Q: A tyrosine sits on a loop in the binding site of this target, a transcriptional regulator.

The target sequence is MSHRTPTDILVLHAVRVLGYAETARIAARFALPAEIAAEHLLDAQARGWVSHTAFAGDSGWSLTETGKMQGERLLAAELDRYGTRAVVVQVHRDFLPHNVTVADACTAWQLAEIGIGEDTGTIDETITRLAAAAHALAELEARLVAEMDRFAGYHQRFAYALERARTDPAWITATDRDSCHRVWFEFHEDLIASLGLTR

The starting nanobody is QVQLVESGGGLVQPGGSLRLSCAASGFIFPFHDMNWYRQVPGQGLEWVTSINADGSTDYADSVKGRFTVSRDNPKSTVSLQMNSLKPEDTGVYYCMAVSIFLPGLGHWGQGTQVTVSS

Folding the sequences together gives this model.
């Protein structure tokens, strides 16, 4: 039976996996009502777990060091309570070779796009490599979702970005949207946070 | 629109100095680790130095003691002071920004040429 993560943990975790985001995006990450997410963010702020900062017209929530530690503690307790740590560990191990492929493909494409170097990746080669990664992500996500609901959605988001990249290559690496790279990085961060690892 | 613009390159004699600048816009500069890379003719892209969001710095062995990186968060700029320049420092110098929230892939500038020659 797939387990549901409590809302207060999901709000803190959304900040972790998004990195820096406003309340609306944090709420949307796990389909939470905006008012509920806002209340949990204010509670987390009062506890010193998140901070709201602004710079040059942008603003958002991010984790403090204490909030990062608390989030990892809560996720570890969840894994132990449900006995799901071994599955997440195995998924992380199986993920790593694909991560090398995705990182290499995205780097090669970015350098080609801006003209650095001589013989870097083509859009077709990049899409082919990312399509293989999408297939792997679907399998890895399915193993996680069989245990815990909060891991759902990565493959769908990645595949959507990949389809968009066929006509708009910005969907490979752009940071202002759920690009292939951004969704993939978020999945990796989720595994890291769940297992209390460092990159 | 994210933009990094390098400047300050040029032709200099061995032993001379140059100061490179990188002006950033379109992202939250204080949340980024800043890097300098260089493309040496006939070689790949080489990491030169970093200055992290917390102000800490690191340098490639080949430039340590000769190059100094600094940042000015209010102005969204990073600078590279290059002293005691050698012919092997010749190349195109690129500024690169990496978000502390999305590390691994960054934003690149278009580069500025540094030529160290007699």
């Amino acid at each position: 039976m797939s387990h549901r993560t409590p809302t207060d943990i999901l709000v803190l975790h959304a900040v972790r996996v998004l990195g820096y985001a406003e309340t609306a995006r944090i709420a949307a990450r796990f389909a939470l009502p905006a008012e509920i997410a806002a209340e949990h963010l204010l509670d987390a702020q009062a506890r010193g777990w998140v901070s709201h900062t602004a710079f040059a017209g942008d603003s958002g929530w991010s984790l403090t060091e204490t909030g990062k530690m608390q989030g990892e503690r809560l996720l570890a307790a969840e894994l132990d309570r449900y006995g799901t740590r071994a599955v997440v560990v195995q998924v992380h191990r199986d993920f790593l070779p694909h991560n090398v492929t995705v990182a290499d493909a995205c780097t090669a494409w970015q350098l080609a796009e801006i003209g650095i170097g001589e013989d870097t990746g083509t859009i077709d080669e990049t899409i082919t490599r990312l399509a293989a990664a999408a297939h792997a992500l679907a399998e890895l996500e399915a193993r996680l979702v069989a245990e815990m609901d909060r891991f759902a959605g990565y493959h769908q988001r990645f595949a959507y970005a990949l389809e968009r990249a066929r006509t708009d290559p910005a969907w490979i690496t752009a940071t202002d949207r759920d690009s292939c790279h951004r969704v993939w990085f978020e999945f990796h961060e989720d595994l890291i946070a769940s297992l209390g690892l460092t990159r | 629109q994210v933009q990094l613009v390098e400047s300050g390159g040029g032709l200099v004699q061995p032993g001379g100095s140059l100061r490179l600048s990188c002006a950033a816009s379109g992202f939250i500069f204080p949340f980024h680790d800043m890097n300098w890379y260089r493309q040496v003719p006939g070689q790949g892209l080489e990491w030169v130095t970093s200055i992290n969001a917390d102000g800490s710095t690191d340098y490639a062995d080949s430039v340590k003691g000769r190059f100094t990186v600094s940042r000015d968060n209010p102005k969204s700029t990073v600078s590279l002071q290059m002293n005691s320049l050698k012919p092997e420092d010749t190349g195109v110098y690129y500024c690169m920004a990496v978000s502390i929230f999305l590390p691994g892939l960054g934003h690149w500038g278009q580069g500025t040429q540094v030529t160290v020659s007699s």

How do they meet?

A: The nanobody's CDR1 lies against target Tyr20, that tyrosine, and Phe55. CDR3 reaches target Tyr20, Gln110, Thr175 and Phe185, while the framework covers the region around target Ile116. Numbering is sequential along each chain, not an antibody scheme. All structures and binding effects here are computed predictions, not experimental measurements.

Q: What happens with asparagine in place of the nanobody's Phe27 and arginine in place of Leu105?

A: Computed binding goes down. Position 27 only grazes target Phe55 either way. In CDR3, Arg105 hydrogen-bonds to the target's Thr173 backbone but loses leucine's contacts with target Cys106, Thr107 and His181. The pose shifts, costing CDR1 contacts too.

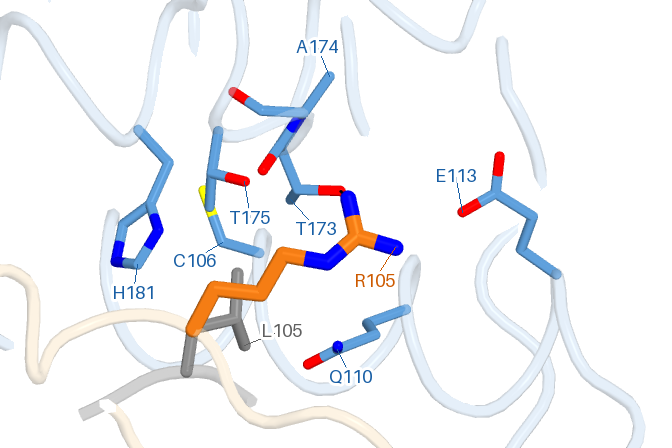
Arginine (orange) in place of Leu105 (gray), with target residues in blue, including Gln110, Thr173 and His181. Each close-up shows one of several predicted models, with close polar atoms joined by dashes; the text goes by what most predictions agree on, which may be fewer bonds.

Q: And valine in place of Phe101, with isoleucine in place of Leu102?

A: The modelled interface deteriorates. Phe101 rests on target Gly19, Tyr20 and Ser62, and Leu102 on target Thr175, His181, Arg182 and Phe185. Their replacements hardly reach the target, suggesting that hydrophobicity without the matching shape is insufficient.

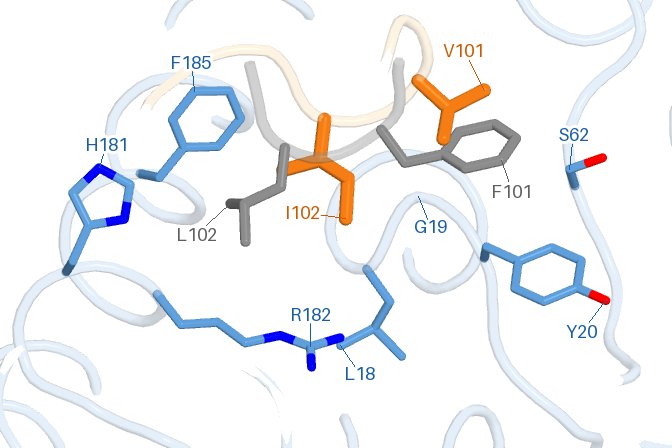
Valine and isoleucine in place of Phe101 and Leu102, with target Tyr20 and Phe185.

Q: What about valine in place of Ile28 and lysine in place of Gly106?

A: A large predicted gain makes this the running best. Val28 still meets target Tyr20, Phe55 and Asp58, and Lys106 retains the backbone hydrogen bond to target Gln110. Contacts change elsewhere, with framework Gln39 and Tyr94 gaining target Ile116 and Ile114, respectively.

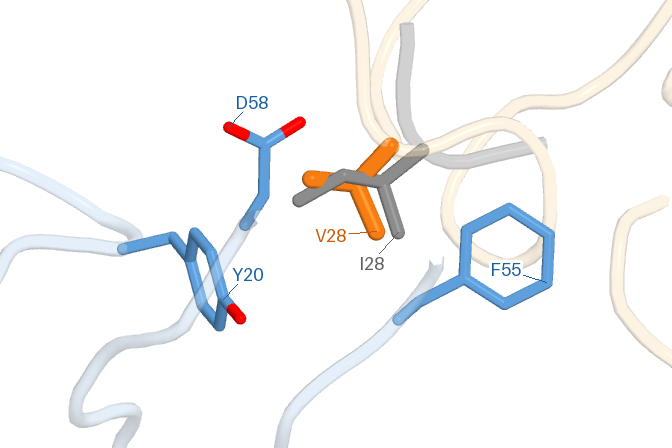
Valine in place of Ile28, with target Tyr20, Phe55 and Asp58.

Q: Suppose glycine returns in place of Lys106?

A: That is predicted to impair binding, so lysine contributes and stays. The backbone bond survives, but Tyr94 loses target Ile114, and Leu105 loses target Thr175 and Arg182. Flexible glycine may hold the loop less firmly.

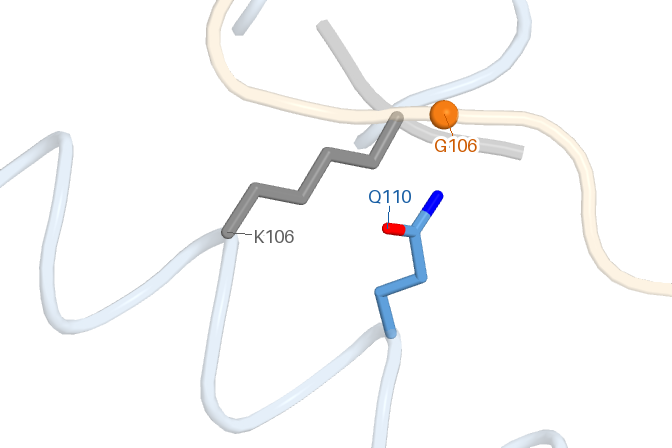
Glycine in place of Lys106, with target Gln110.

Q: How does asparagine in place of His107 fare?

A: The modelled interface improves, and this design becomes the running best. Both CDR3 residues hydrogen-bond to target Thr175, but only histidine also presses against it. An amide may suit that hydrogen bond better.

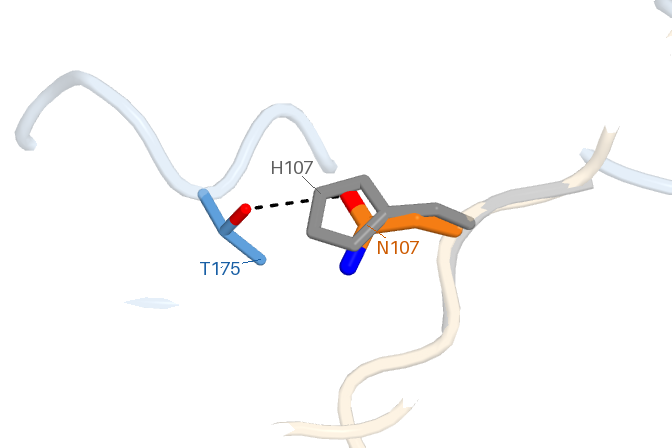
Asparagine in place of His107, with target Thr175.

Q: And serine in place of Phe31, with glutamine in place of Lys106?

A: Computed binding goes down sharply. Phe31 in CDR1 touches target Tyr20 and Thr53, whereas small, polar serine finds no lasting partner. Gln106 keeps the backbone bond to target Gln110, but framework Trp108 loses its hydrogen bond there. Either swap could be responsible.

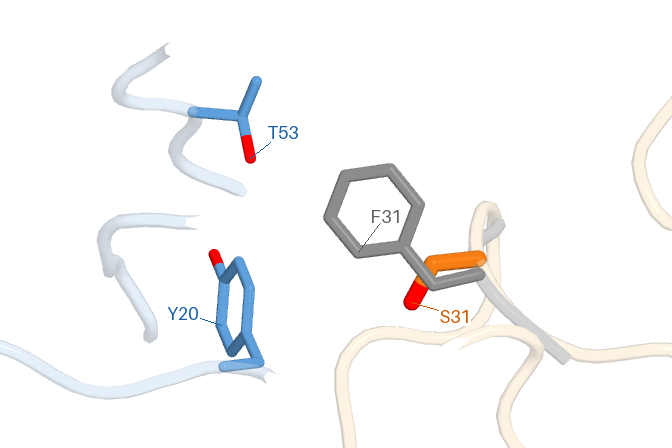
Serine in place of Phe31, with target Tyr20 and Thr53.

Q: What of aspartate in place of Phe101 and tyrosine in place of Leu102?

A: This is expected to be a much weaker binder. It cannot be placed reliably, so its contacts are unknown. Burying a charge where phenylalanine meets target Tyr20 could be costly, as could extra bulk beside target Phe185.

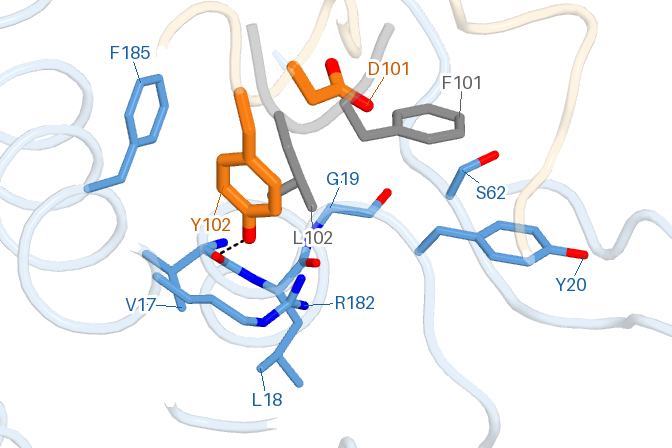
Aspartate and tyrosine in place of Phe101 and Leu102, with target Tyr20 and Phe185.

Q: Phenylalanine in place of Pro30, with histidine in place of Asn107?

A: The predicted loss is large. Position 30 still meets target Phe55, and His107 bonds to target Thr175, but Trp108 loses its hydrogen bond to target Gln110. Undoing the favorable asparagine swap probably explains part of it.

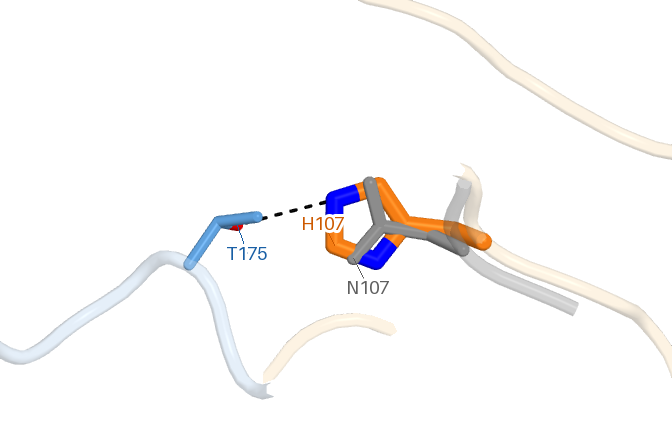
Histidine in place of Asn107, with target Thr175.

Q: How about tyrosine in place of Phe29 and glutamine in place of Pro103?

A: The pair is predicted to impair binding. Tyr29 makes fuller contact with target Phe55, but Gln103 only brushes target Phe185, where proline sits snugly. Proline's rigid, nonpolar ring may suit that aromatic surface better.

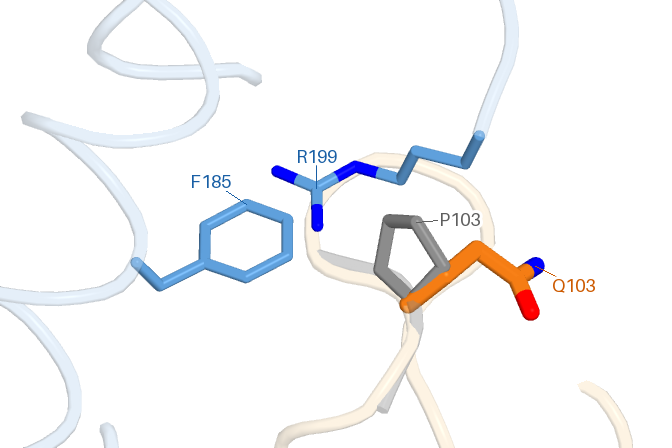
Glutamine in place of Pro103, with target Phe185 and Arg199.

Q: And leucine in place of Pro30, with methionine in place of Leu102?

A: Computed binding is essentially unchanged, and the running best stands. Position 30 keeps target Phe55, and position 102 keeps target Arg182 and Phe185. Flexible methionine plausibly fills leucine's space.

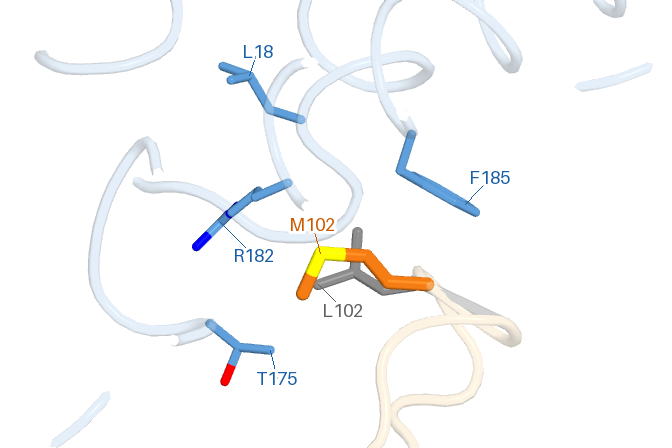
Methionine in place of Leu102, with target Arg182 and Phe185.

Q: What does arginine in place of Lys106 do?

A: The modelled interface holds level, so lysine stays. Both long, positive residues bond to target Gln110 through their backbone, which may make the exact side-chain tip unimportant.

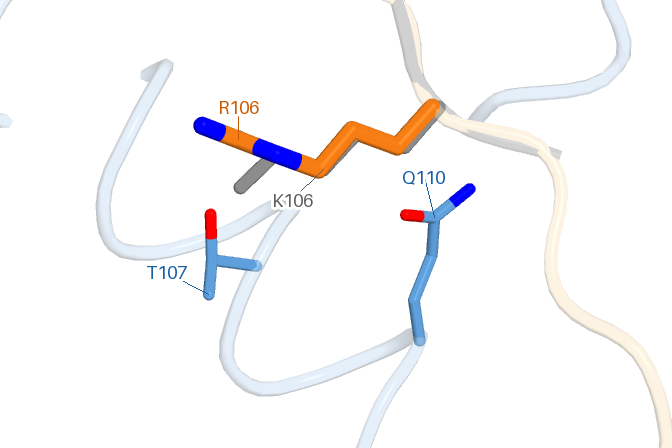
Arginine in place of Lys106, with target Thr107 and Gln110.

Q: Isoleucine in place of Phe31, with glutamine in place of Asn107?

A: Predicted binding is about the same, and neither is kept. Ile31 holds target Tyr20 while trading Thr53 for Phe55. Gln107, another amide, preserves the hydrogen bond to target Thr175.

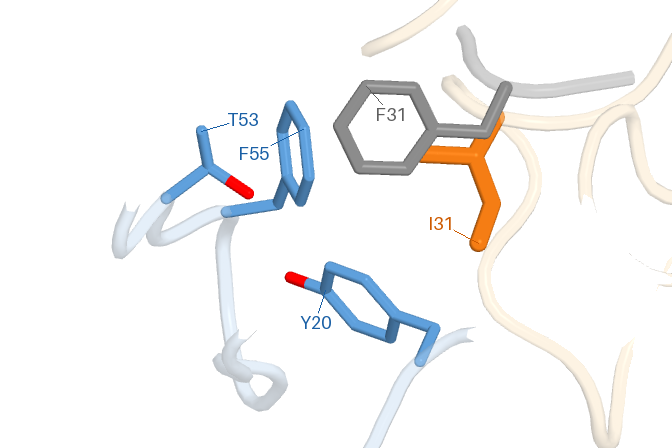
Isoleucine in place of Phe31, with target Tyr20, Thr53 and Phe55.

Q: What about leucine in place of Phe101 and lysine in place of Pro103?

A: The modelled interface deteriorates greatly. Leu101 loses target Ser62, and Lys103 replaces proline's close fit on target Phe185 with glancing contacts there and at target Arg199, a like charge. Trp108's hydrogen bond also disappears.

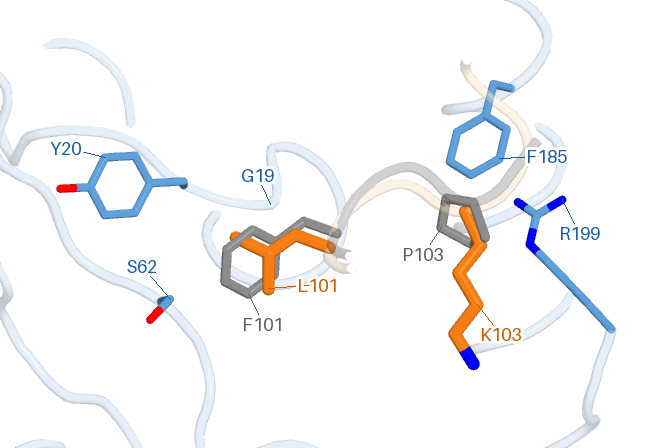
Leucine and lysine in place of Phe101 and Pro103, with target Tyr20, Phe185 and Arg199.

Q: And leucine in place of Phe101 alone?

A: That suffices for a large predicted loss. Leucine still touches target Gly19, Tyr20 and Ser62, so the contacts don't explain it. A flat aromatic ring probably fits this surface better.

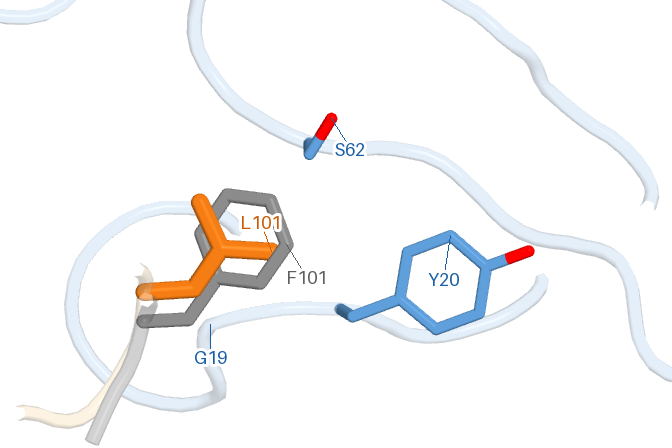
Leucine in place of Phe101, with target Gly19, Tyr20 and Ser62.

Q: Tryptophan in place of Val28, with isoleucine in place of Phe101?

A: Computed binding goes down steeply, and the pose is too uncertain to assign contacts. Both original residues touch target Tyr20, so crowding by tryptophan or removal of phenylalanine's ring could matter.

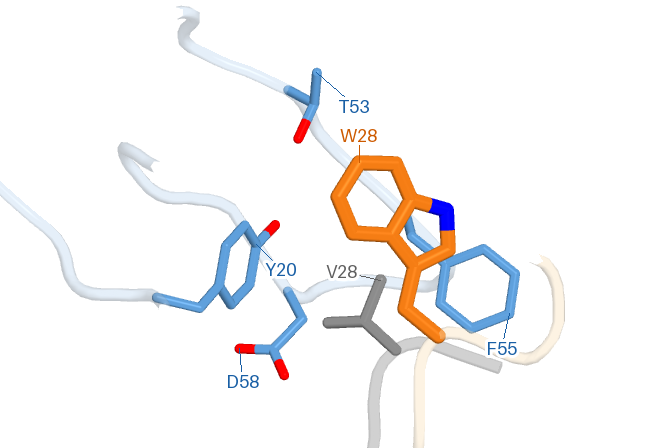
Tryptophan in place of Val28, with target Tyr20, Phe55 and Asp58.

Q: How about isoleucine in place of Leu102 and histidine in place of Asn107?

A: This design is expected to be a far weaker binder. Ile102 keeps target Phe185 but loses Arg182, and His107 touches target Thr175 without hydrogen-bonding. Trp108's bond goes too. The swaps' shares cannot be separated.

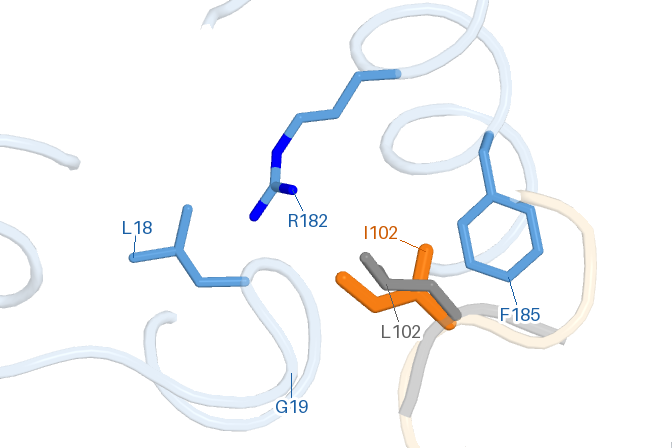
Isoleucine in place of Leu102, with target Arg182 and Phe185.

Q: And isoleucine in place of Leu105?

A: It is predicted to impair binding. Isoleucine retains target Thr175, His181 and Phe185 but misses Arg182, perhaps because branching nearer the backbone alters its reach.

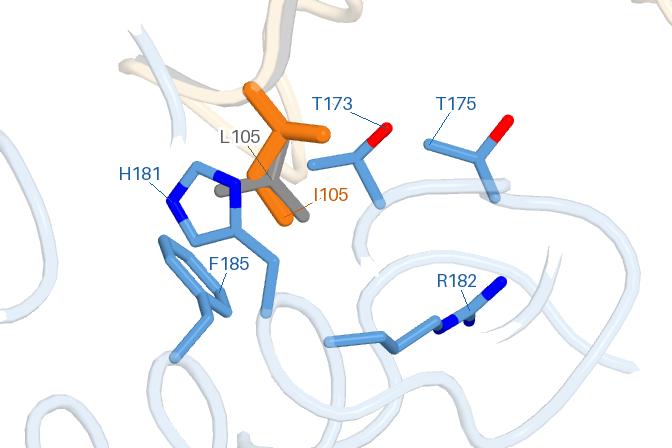
Isoleucine in place of Leu105, with target Thr175, His181, Arg182 and Phe185.

Q: Leucine in place of Phe101, with valine in place of Pro103?

A: The modelled interface deteriorates severely. Leu101 keeps only target Gly19, Val103 moves from target Phe185 to Arg199, and Trp108 loses its hydrogen bond. Leu101 is costly alone, so valine's effect is unclear.

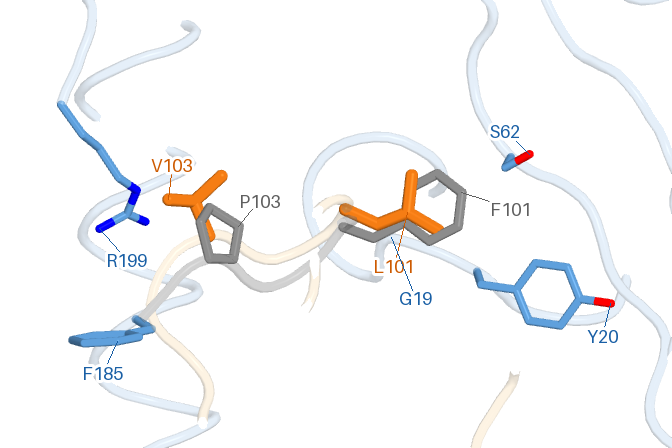
Leucine and valine in place of Phe101 and Pro103, with target Gly19, Phe185 and Arg199.

Q: Which design comes out best overall?

A: The one carrying Val28, Lys106 and Asn107, which has a confidently modelled interface and is expected to be a much stronger binder than the start.

Its sequence is QVQLVESGGGLVQPGGSLRLSCAASGFVFPFHDMNWYRQVPGQGLEWVTSINADGSTDYADSVKGRFTVSRDNPKSTVSLQMNSLKPEDTGVYYCMAVSIFLPGLKNWGQGTQVTVSS

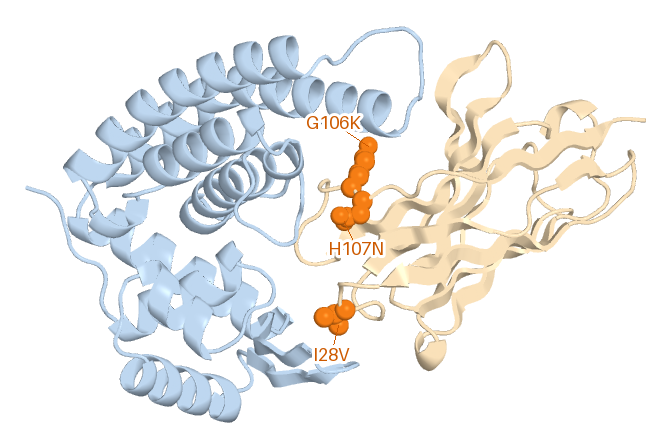
The whole final complex, target pale blue and binder pale orange, with Val28, Lys106 and Asn107 as orange spheres.

Q: What does this target want from a binder?

A: The predictions favor nonpolar cover on two patches. Around target Tyr20 and Phe55, that means aromatic Phe101, compact Val28 and hydrophobic residues at binder positions 30 and 31. Around target Phe185, it means Pro103, Leu105 and leucine or methionine at 102.

They also favor lysine or arginine at binder position 106, its backbone bonded to target Gln110, and an amide at 107 for target Thr175. In the framework, Trp108 bonds to target Gln110, while Gln39, Leu45 and Tyr94 cover target Ile116.

Single swaps argue against leucine at 101, isoleucine at 105, glycine at 106 and histidine at 107. Paired swaps caution, less certainly, against bulk at 28, serine at 31, isoleucine at 102 and replacing Pro103.